Scientist: A methionine in one loop of the target has side chains from two binder helices gathered around it. The target is a DUF2097 domain-containing protein from Methanobacteriales, and its partner is a 94-residue minibinder.

The target sequence is MHIIQWKVISLKKENRIATCEELCRYIKEEVKPGDTVRLSLGRVYIPGKVVTNNAGVLQIKIDSDMIKGLTTIDVEKLKEYLIELEHECEGGVCLIEAVDE

The starting binder is SQEEKNRRDFEEIKELAQRANAAEDPEEKKRLYSEFVEKAAEAVDDFPLELLEKVAFDLVLFLAQPDPDPEIEARAKEVYKKYMERIREALRQQ

Computed backbone of the complex, before any changes:
């Protein structure tokens, strides 16, 4: 019972603090088609499903009241604006908070 | 009223951003984003925090695109800076 409960809860495996460059590298190397990401700008969370990732140029399907559909973004341009990334993949979730330095 | 005008302006801005994101024709996409950015610029001084944050996010999604029109990108950066100034001011008052 406790082990089964832990597995469900442990979808959030890891909290990280990263530099903007480390966050960009993470997105380029670890985010795969089929994964779910949540983009955060201040208090707004927009979940998106990754369709393609070509060296940090992502095609993401967004379903929010602001935007619905496929959006193409370049992670190098995103790093100036992102304050947090939540990345959900097979077996786990990483929460990565961008900081200066 | 100003509240009614803000609601109409926000719905227009939101519709422009949605249409621009969905457009497949590059020239139509460019035109729609230009309209989006200019409507956002017109509203920045009047919008309350809630609407400022929503429009700023759509501006960031545009600014994150890999190959935006340079003139629209430059204008969007100017407008985004104004949105962030307003957002920071509003958050300081909380």
């Amino acid at each position: 019972m406790h082990i089964i409960q832990w597995k469900v809860i442990s979808l959030k495996k890891e909290n990280r603090i990263a530099t903007c460059e480390e966050l960009c590298r993470y997105i380029k190397e670890e985010v795969k088609p089929g994964d779910t990401v949540r983009l955060s700008l201040g208090r707004v969370y927009i979940p998106g499903k990754v369709v393609t990732n070509n060296a940090g140029v992502l095609q993401i399907k967004i379903d929010s009241d602001m935007i619905k559909g496929l959006t193409t973004i370049d992670v190098e341009k995103l790093k100036e604006y992102l304050i947090e990334l939540e990345h959900e993949c097979e077996g786990g979730v990483c929460l990565i908070e961008a900081v200066d330095e | 009223s100003q509240e009614e005008k803000n609601r109409r302006d926000f719905e227009e801005i939101k519709e422009l951003a949605q249409r621009a994101n969905a457009a497949e024709d590059p020239e139509e996409k460019k035109r729609l984003y230009s309209e989006f950015v200019e409507k956002a610029a017109e509203a920045v001084d009047d919008f309350p925090l809630e609407l400022l944050e929503k429009v700023a996010f759509d501006l960031v999604l545009f600014l994150a695109q890999p190959d935006p029109d340079p003139e629209i990108e430059a204008r969007a950066k100017e407008v985004y800076k104004k949105y962030m100034e307003r957002i920071r001011e509003a958050l300081r008052q909380q």

Colleague: That is target M66, surrounded by binder F10 and K14 from helix 1 and K54 and D58 from helix 3. All structures and binding changes here are computed predictions, not measurements.

Scientist: Take the binder edits K14R, N21H and A64G. K14 touches target D65 and M66, N21 touches target I67, L70 and T71, and A64 in helix 3 rests on target I73 and L78. Is this variant a downgrade?

Colleague: Yes, a predicted downgrade. R14 loses the hydrogen bond to target D65, H21 has no steady partner, and G64 keeps only its backbone bond to target D74. Packing around target M66 also thins, so several losses probably add up.

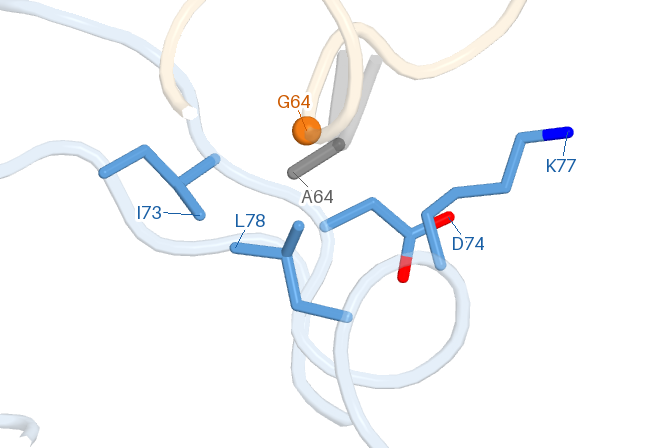
A64G near target I73, D74, K77 and L78, with the old side chain gray, the new orange and target residues blue. The close-ups each come from a single predicted structure, whose polar contacts are dashed; the text follows the consensus of the predictions, so the two can differ.

Scientist: Do F10L, K54M and A64Y hurt or help? F10 and K54 flank target M66, K54 forms a salt bridge with target D65, and A64 meets target I73 and L78.

Colleague: They hurt predicted binding badly. No reliable pose emerges, so crowding by tyrosine and loss of the salt bridge are only guesses.

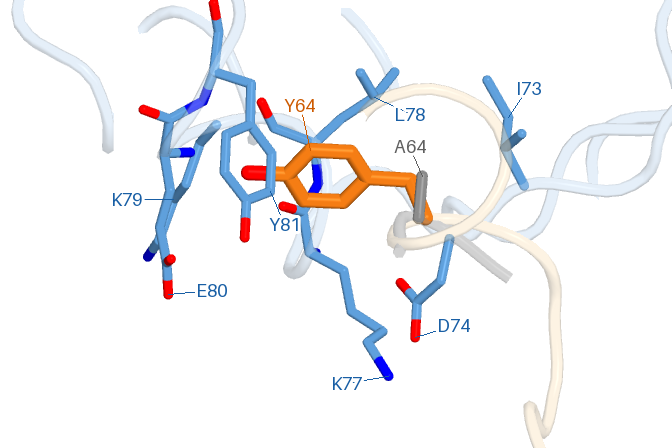
A64Y laid onto the earlier pose, near target I73, D74, L78 and Y81.

Scientist: In helix 3, L49 has no steady target contact, E53 pairs with target R43, and F57 lies against target I46. Is predicted binding worse or better with L49M, E53R and F57Y?

Colleague: Far worse, the prediction says. Y57 spreads across target V44 through P47, M49 stays uninvolved, and R53 loses the salt bridge. Placing a positive charge beside target R43 plausibly contributes.

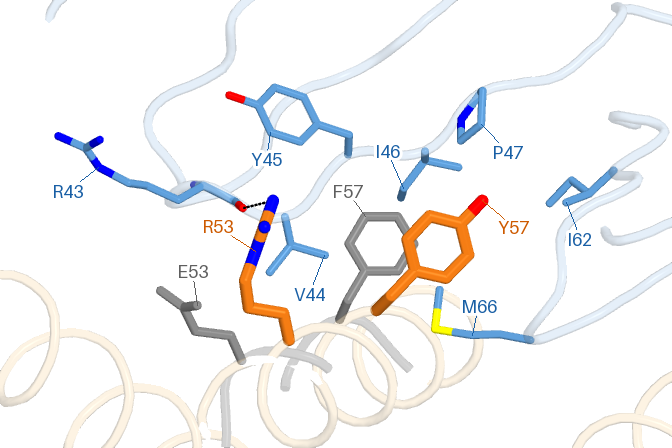
F57Y and E53R near target R43, V44, Y45, I46 and P47.

Scientist: Give me a verdict on E53D, D58N and E73D. E53 pairs with target R43, D58 touches target M66, and E73 in helix 4 pairs with target K77.

Colleague: Comparable, as modelled. D53 keeps its salt bridge, N58 touches target M66 and I67, and the shorter D73 loses its partner. Gains and losses may cancel, and the starting design stays.

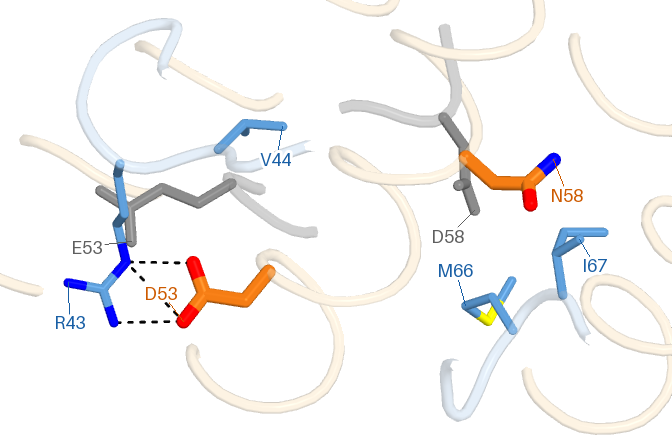
E53D and D58N near target R43, V44, M66 and I67.

Scientist: Is weaker binding predicted with F10R, E53L and P66R? F10 touches target M66, E53 target R43, and loop residue P66 target T72.

Colleague: Yes, much weaker binding is predicted. The binder cannot be placed with confidence, so contacts offer no explanation.

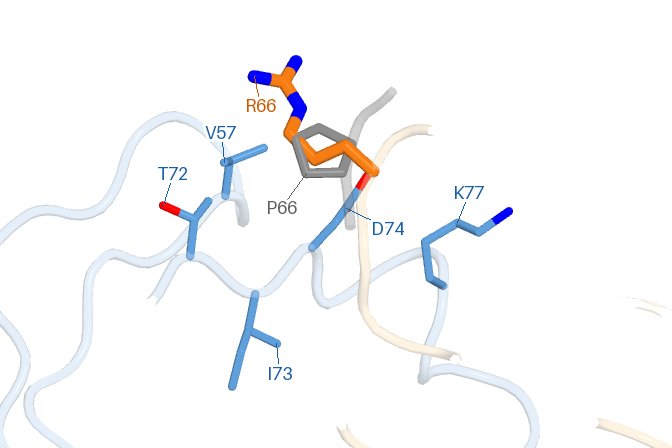
P66R near target V57, T72, I73, D74 and K77.

Scientist: Is the variant with F57M, D58V and Y80F a downgrade? F57 sits against target I46, D58 against target M66, and Y80 in helix 4 against target Y81.

Colleague: No, a predicted upgrade, and all three edits carry forward. M57 lightly brushes the target, V58 and F80 keep the old partners, and binder V60, M84 and I87 now meet target I46, V44 and R43, respectively. Valine may suit a greasy methionine better than aspartate does, though no edit is isolated.

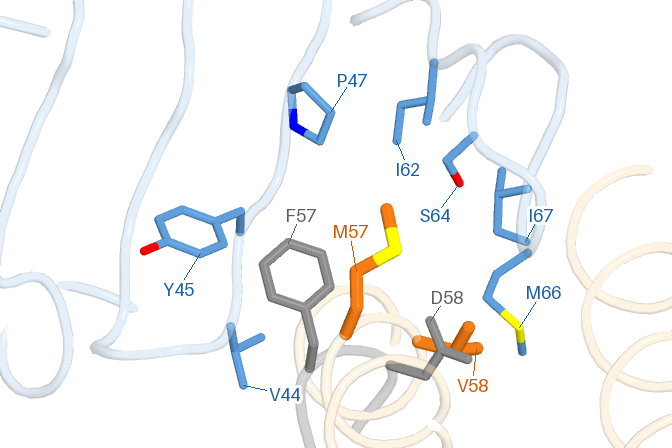
F57M and D58V near target V44, Y45, I62, M66 and I67.

Scientist: On this new best design so far, do K14R, N21H and A64G hurt or help? K14 touches target M66, N21 target I67 and T71, and A64 target I73 and L78.

Colleague: Neither, by prediction, so they are not kept. H21 lies against target I67 and G69 and bonds to the target L70 backbone, perhaps offsetting the packing glycine gives up. The same edits can fare differently in a different background.

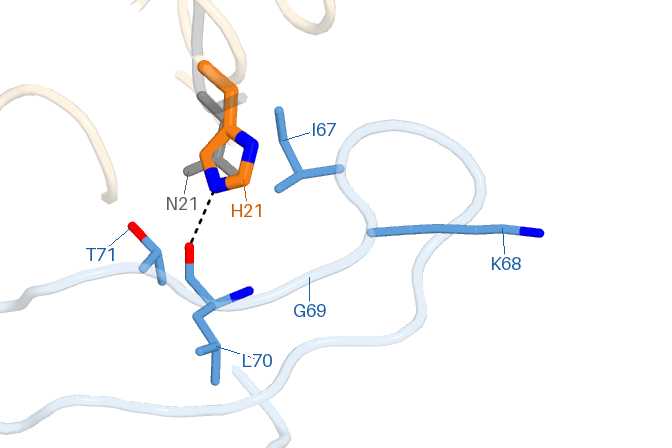
N21H near target I67, G69, L70 and T71.

Scientist: Worse or better with M57F, Q65L and F80Y? M57 skims target V44 and its surroundings, loop residue Q65 grazes target T72 and K77, and F80 meets target Y81.

Colleague: Neither is expected. F57 packs broadly, including against target I46 and I62, while L65 and Y80 keep similar contacts. Since two reversions are tolerated, V58 may matter most in the earlier gain, although Q65L clouds that inference.

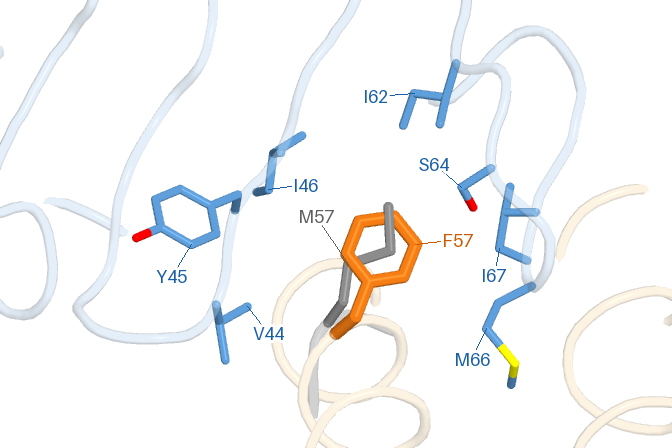
M57F near target V44, Y45, I46, I62 and M66.

Scientist: A verdict on N21H, A64G and I72V? N21 touches target I67 and T71, A64 target I73 and L78, and I72 in helix 4 has no steady target contact.

Colleague: Level, in the prediction. H21 rests on target I67 and T71, G64 loses side-chain packing, and V72 stays uninvolved. Binder L61 now reaches target I73, possibly compensating.

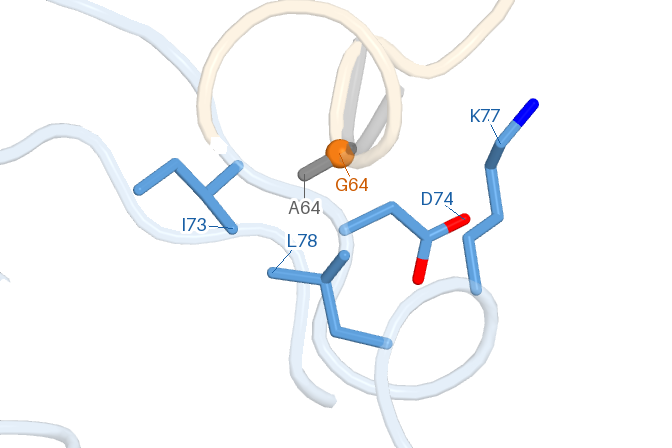
A64G near target I73, D74, K77 and L78.

Scientist: Binder P68, in a loop, and E73 both contact target K77, while F80 meets target Y81. Are P68E, E73I and F80L expected to weaken binding?

Colleague: Yes, weaker binding is predicted. None of the replacements holds a steady contact. Releasing target K77 and Y81 together probably loosens this edge, and leucine lacks the ring that phenylalanine and tyrosine both offer.

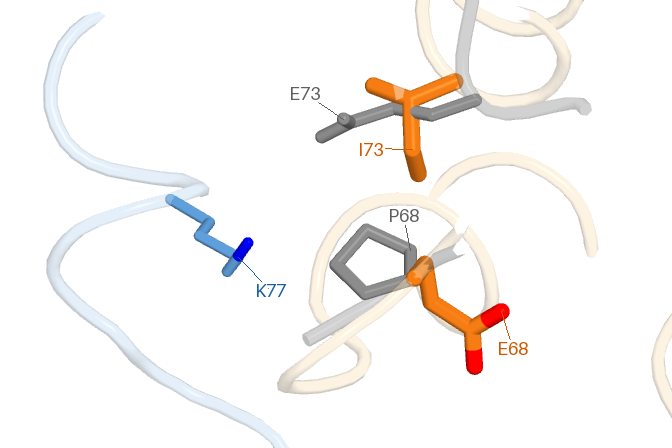
P68E and E73I near target K77.

Scientist: Are M57R, Q65S and L91Q a downgrade? M57 and Q65 make only glancing contacts, and L91 in helix 4 leans on target R43.

Colleague: Yes, a computed downgrade. R57 bonds to the target Y45 backbone, S65 and Q91 keep similar contacts, and binder N21 loses its bond to target T71. A charge probably fits poorly on the largely nonpolar patch facing position 57.

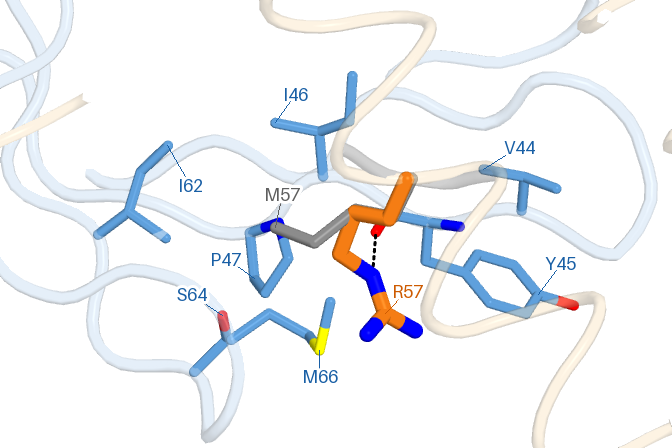
M57R near target V44, Y45, I46 and I62.

Scientist: Do A17K, Q65I and E73D hurt or help? A17 in helix 1 grazes target M66 and I67, Q65 grazes target T72 and K77, and E73 pairs with that lysine.

Colleague: They hurt, as modelled. K17 and I65 hardly engage, D73 loses the salt bridge, and binder N21 releases target I67 and T71. E73D is tolerated in an earlier variant, so the disturbance along helix 1 may matter more.

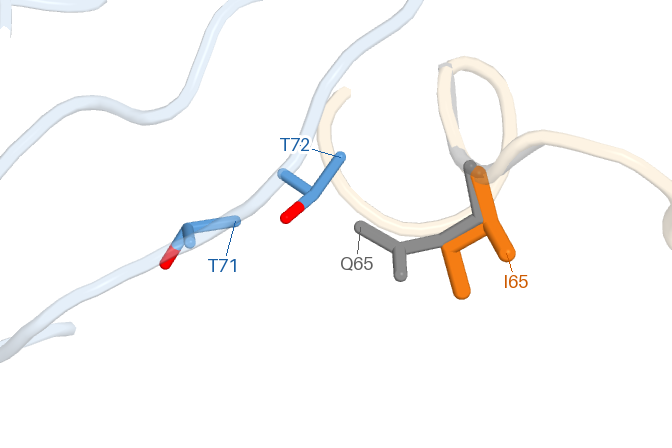
Q65I near target T71 and T72.

Scientist: Worse or better with L61H, A64I and L91I? L61 in helix 3 nestles among target I46, I62 and I67, A64 meets target I73 and L78, and L91 meets target R43.

Colleague: Worse, by prediction. I64 adds target Y81 and I91 keeps its partner, but H61 leaves target I46 and I62. A polar ring is probably a poor substitute for leucine among isoleucines.

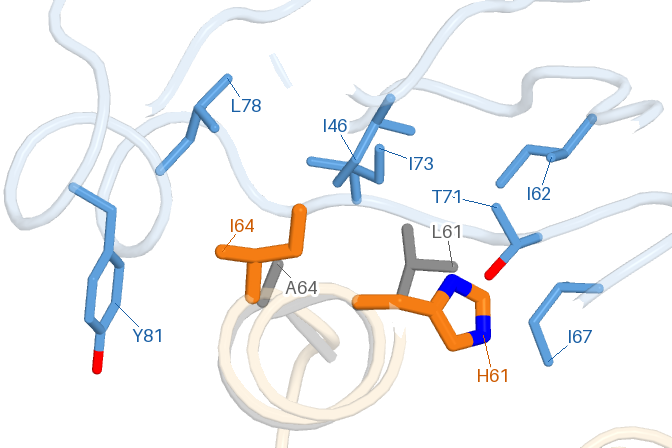
A64I and L61H near target I46, I62, I67, I73, L78 and Y81.

Scientist: A verdict on A17S, E53D and A64H? A17 skims target M66 and I67, E53 pairs with target R43, and A64 faces target I73 and L78.

Colleague: Decline, as computed. S17 bonds to the target M66 backbone and D53 keeps its bridge. H64 trades target I73 for K77 and Y81, while binder F80 loses that tyrosine and K54 its salt bridge. Histidine may be displacing useful packing.

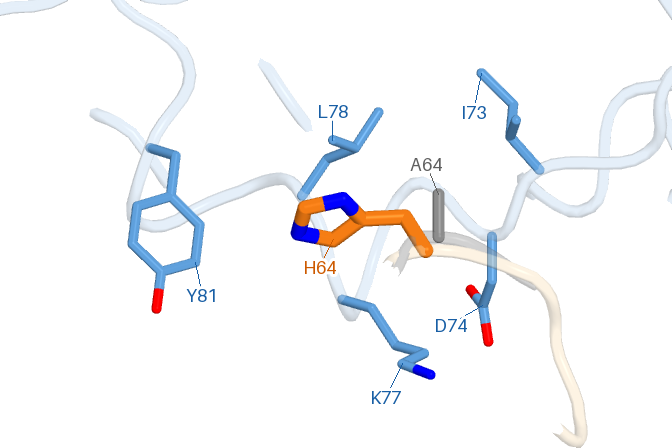
A64H near target I73, D74, K77, L78 and Y81.

Scientist: Is weaker binding predicted for A17Q, Q18K and A64L? A17 and Q18 brush the target M66 loop, and A64 touches target I73 and L78.

Colleague: No, comparable binding is expected. L64 keeps both partners and adds target K77 and Y81, so a larger nonpolar residue can fit. Q17 adds little, and binder K18 and N21 disengage, perhaps cancelling any benefit.

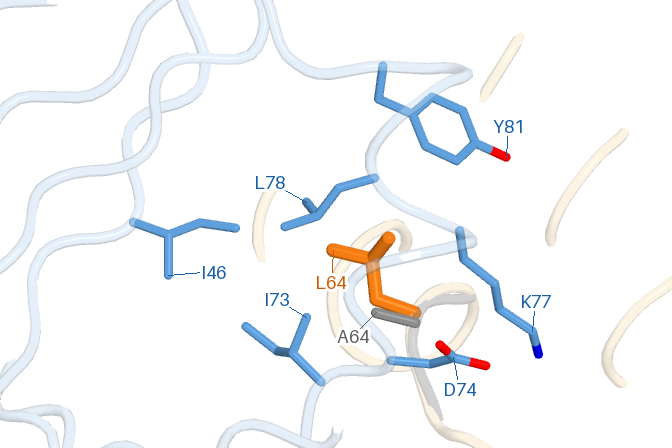
A64L near target I73, K77, L78 and Y81.

Scientist: Are K14Y, Q18F and N21S a downgrade? K14 rests on target M66, Q18 skims that loop, and N21 holds target I67 and T71.

Colleague: Yes, a predicted downgrade. Y14 engages target M66 and I67, but F18 only grazes target K68 and S21 loses contact. The binder shifts and K54 loses its salt bridge, suggesting that this helix 1 face disturbs the wider fit.

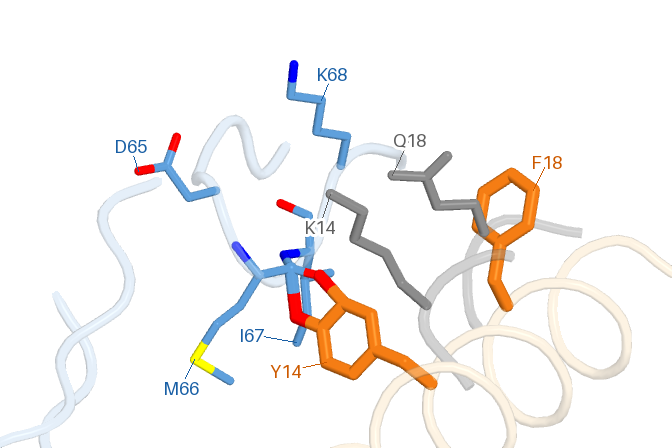
K14Y and Q18F near target D65, M66, I67 and K68.

Scientist: Do N21D, E73D and L91F hurt or help? N21 holds target I67 and T71, E73 target K77, and L91 target R43.

Colleague: Neither, as modelled. D21 and F91 preserve the old contacts. Binder positions 53, 54 and 73 lose salt bridges while K14 gains one with target D65, so the contacts do not fully explain the tie.

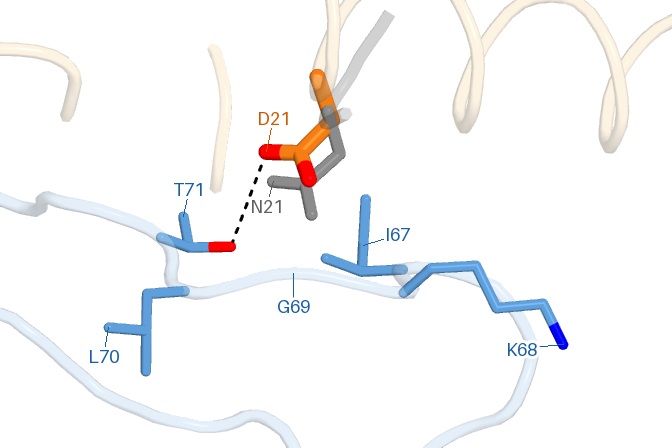
N21D near target I67, G69, L70 and T71.

Scientist: Worse or better with A17L, Q65N and E73A? A17 brushes target M66 and I67, Q65 brushes target T72 and K77, and E73 pairs with that lysine.

Colleague: Neither is predicted. L17 settles against target M66 and I67, and N65 makes a backbone hydrogen bond with target K77. Contacts lost at binder positions 21, 68 and 73 may balance those gains.

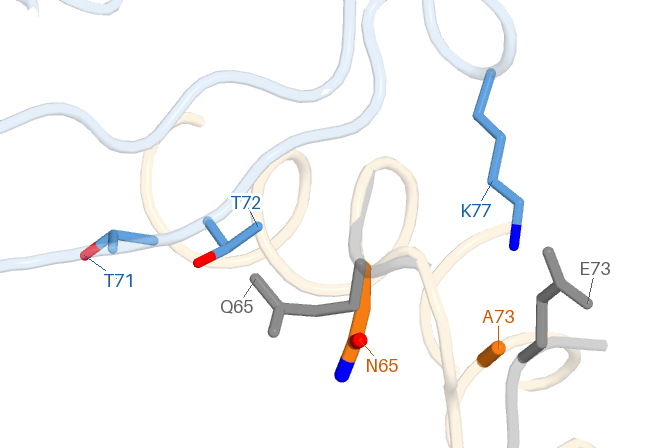
Q65N and E73A near target T71, T72 and K77.

Scientist: A verdict on K14R, N21H and Q94M? K14 touches target M66, N21 target I67 and T71, and terminal Q94 has no steady target contact.

Colleague: Improvement, by prediction, and these edits are kept. R14 adds a salt bridge to target D65. H21 lies against target I67 and G69 and bonds to target T71 and the L70 backbone, while M94 stays uninvolved. The helix 1 pair probably helps, but it only ties when accompanied by A64G instead of Q94M, so keeping alanine may matter and Q94M cannot be excluded.

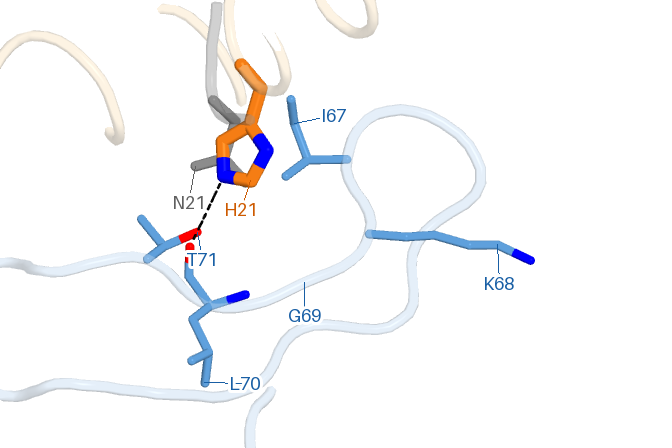
N21H near target I67, K68, G69, L70 and T71.

Scientist: Which design is best overall?

Colleague: The predictions favor the one carrying K14R, N21H, F57M, D58V, Y80F and Q94M.

Its sequence is SQEEKNRRDFEEIRELAQRAHAAEDPEEKKRLYSEFVEKAAEAVDDFPLELLEKVAMVLVLFLAQPDPDPEIEARAKEVFKKYMERIREALRQM

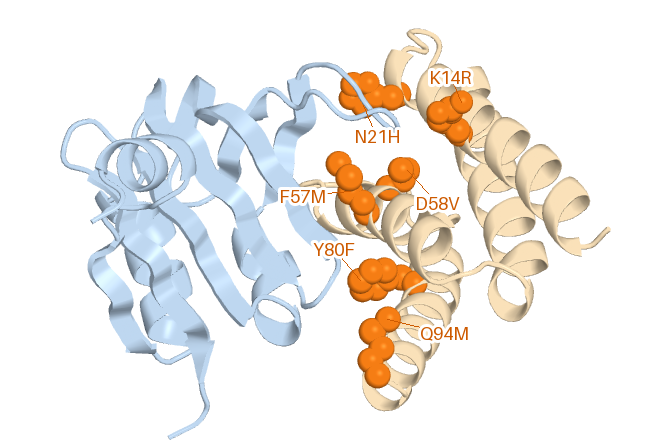
The whole final complex, with the target pale blue, the binder pale orange and side chains that differ from the start as orange spheres.

Scientist: What does this target want from a binder?

Colleague: The predictions favor a nonpolar center, with binder F10 and V58 around target M66, V60 and L61 against target I46, and methionine or phenylalanine at 57. Binder position 64 bonds to target D74 through the backbone and suits alanine, though leucine and sometimes glycine are tolerated. An aromatic ring at binder position 80 meets target Y81.

Around that center, they favor binder R14 and K54 beside target D65, H21 along target I67 to T71, and an acidic residue at 53 facing target R43. The salt bridge from binder E73 appears dispensable.

They disfavor variants with arginine at binder position 53 or 57, histidine at 61, histidine or tyrosine at 64, replacement of F10, or aromatics at both 14 and 18. Each of those edits comes with others, so these cautions remain inferences.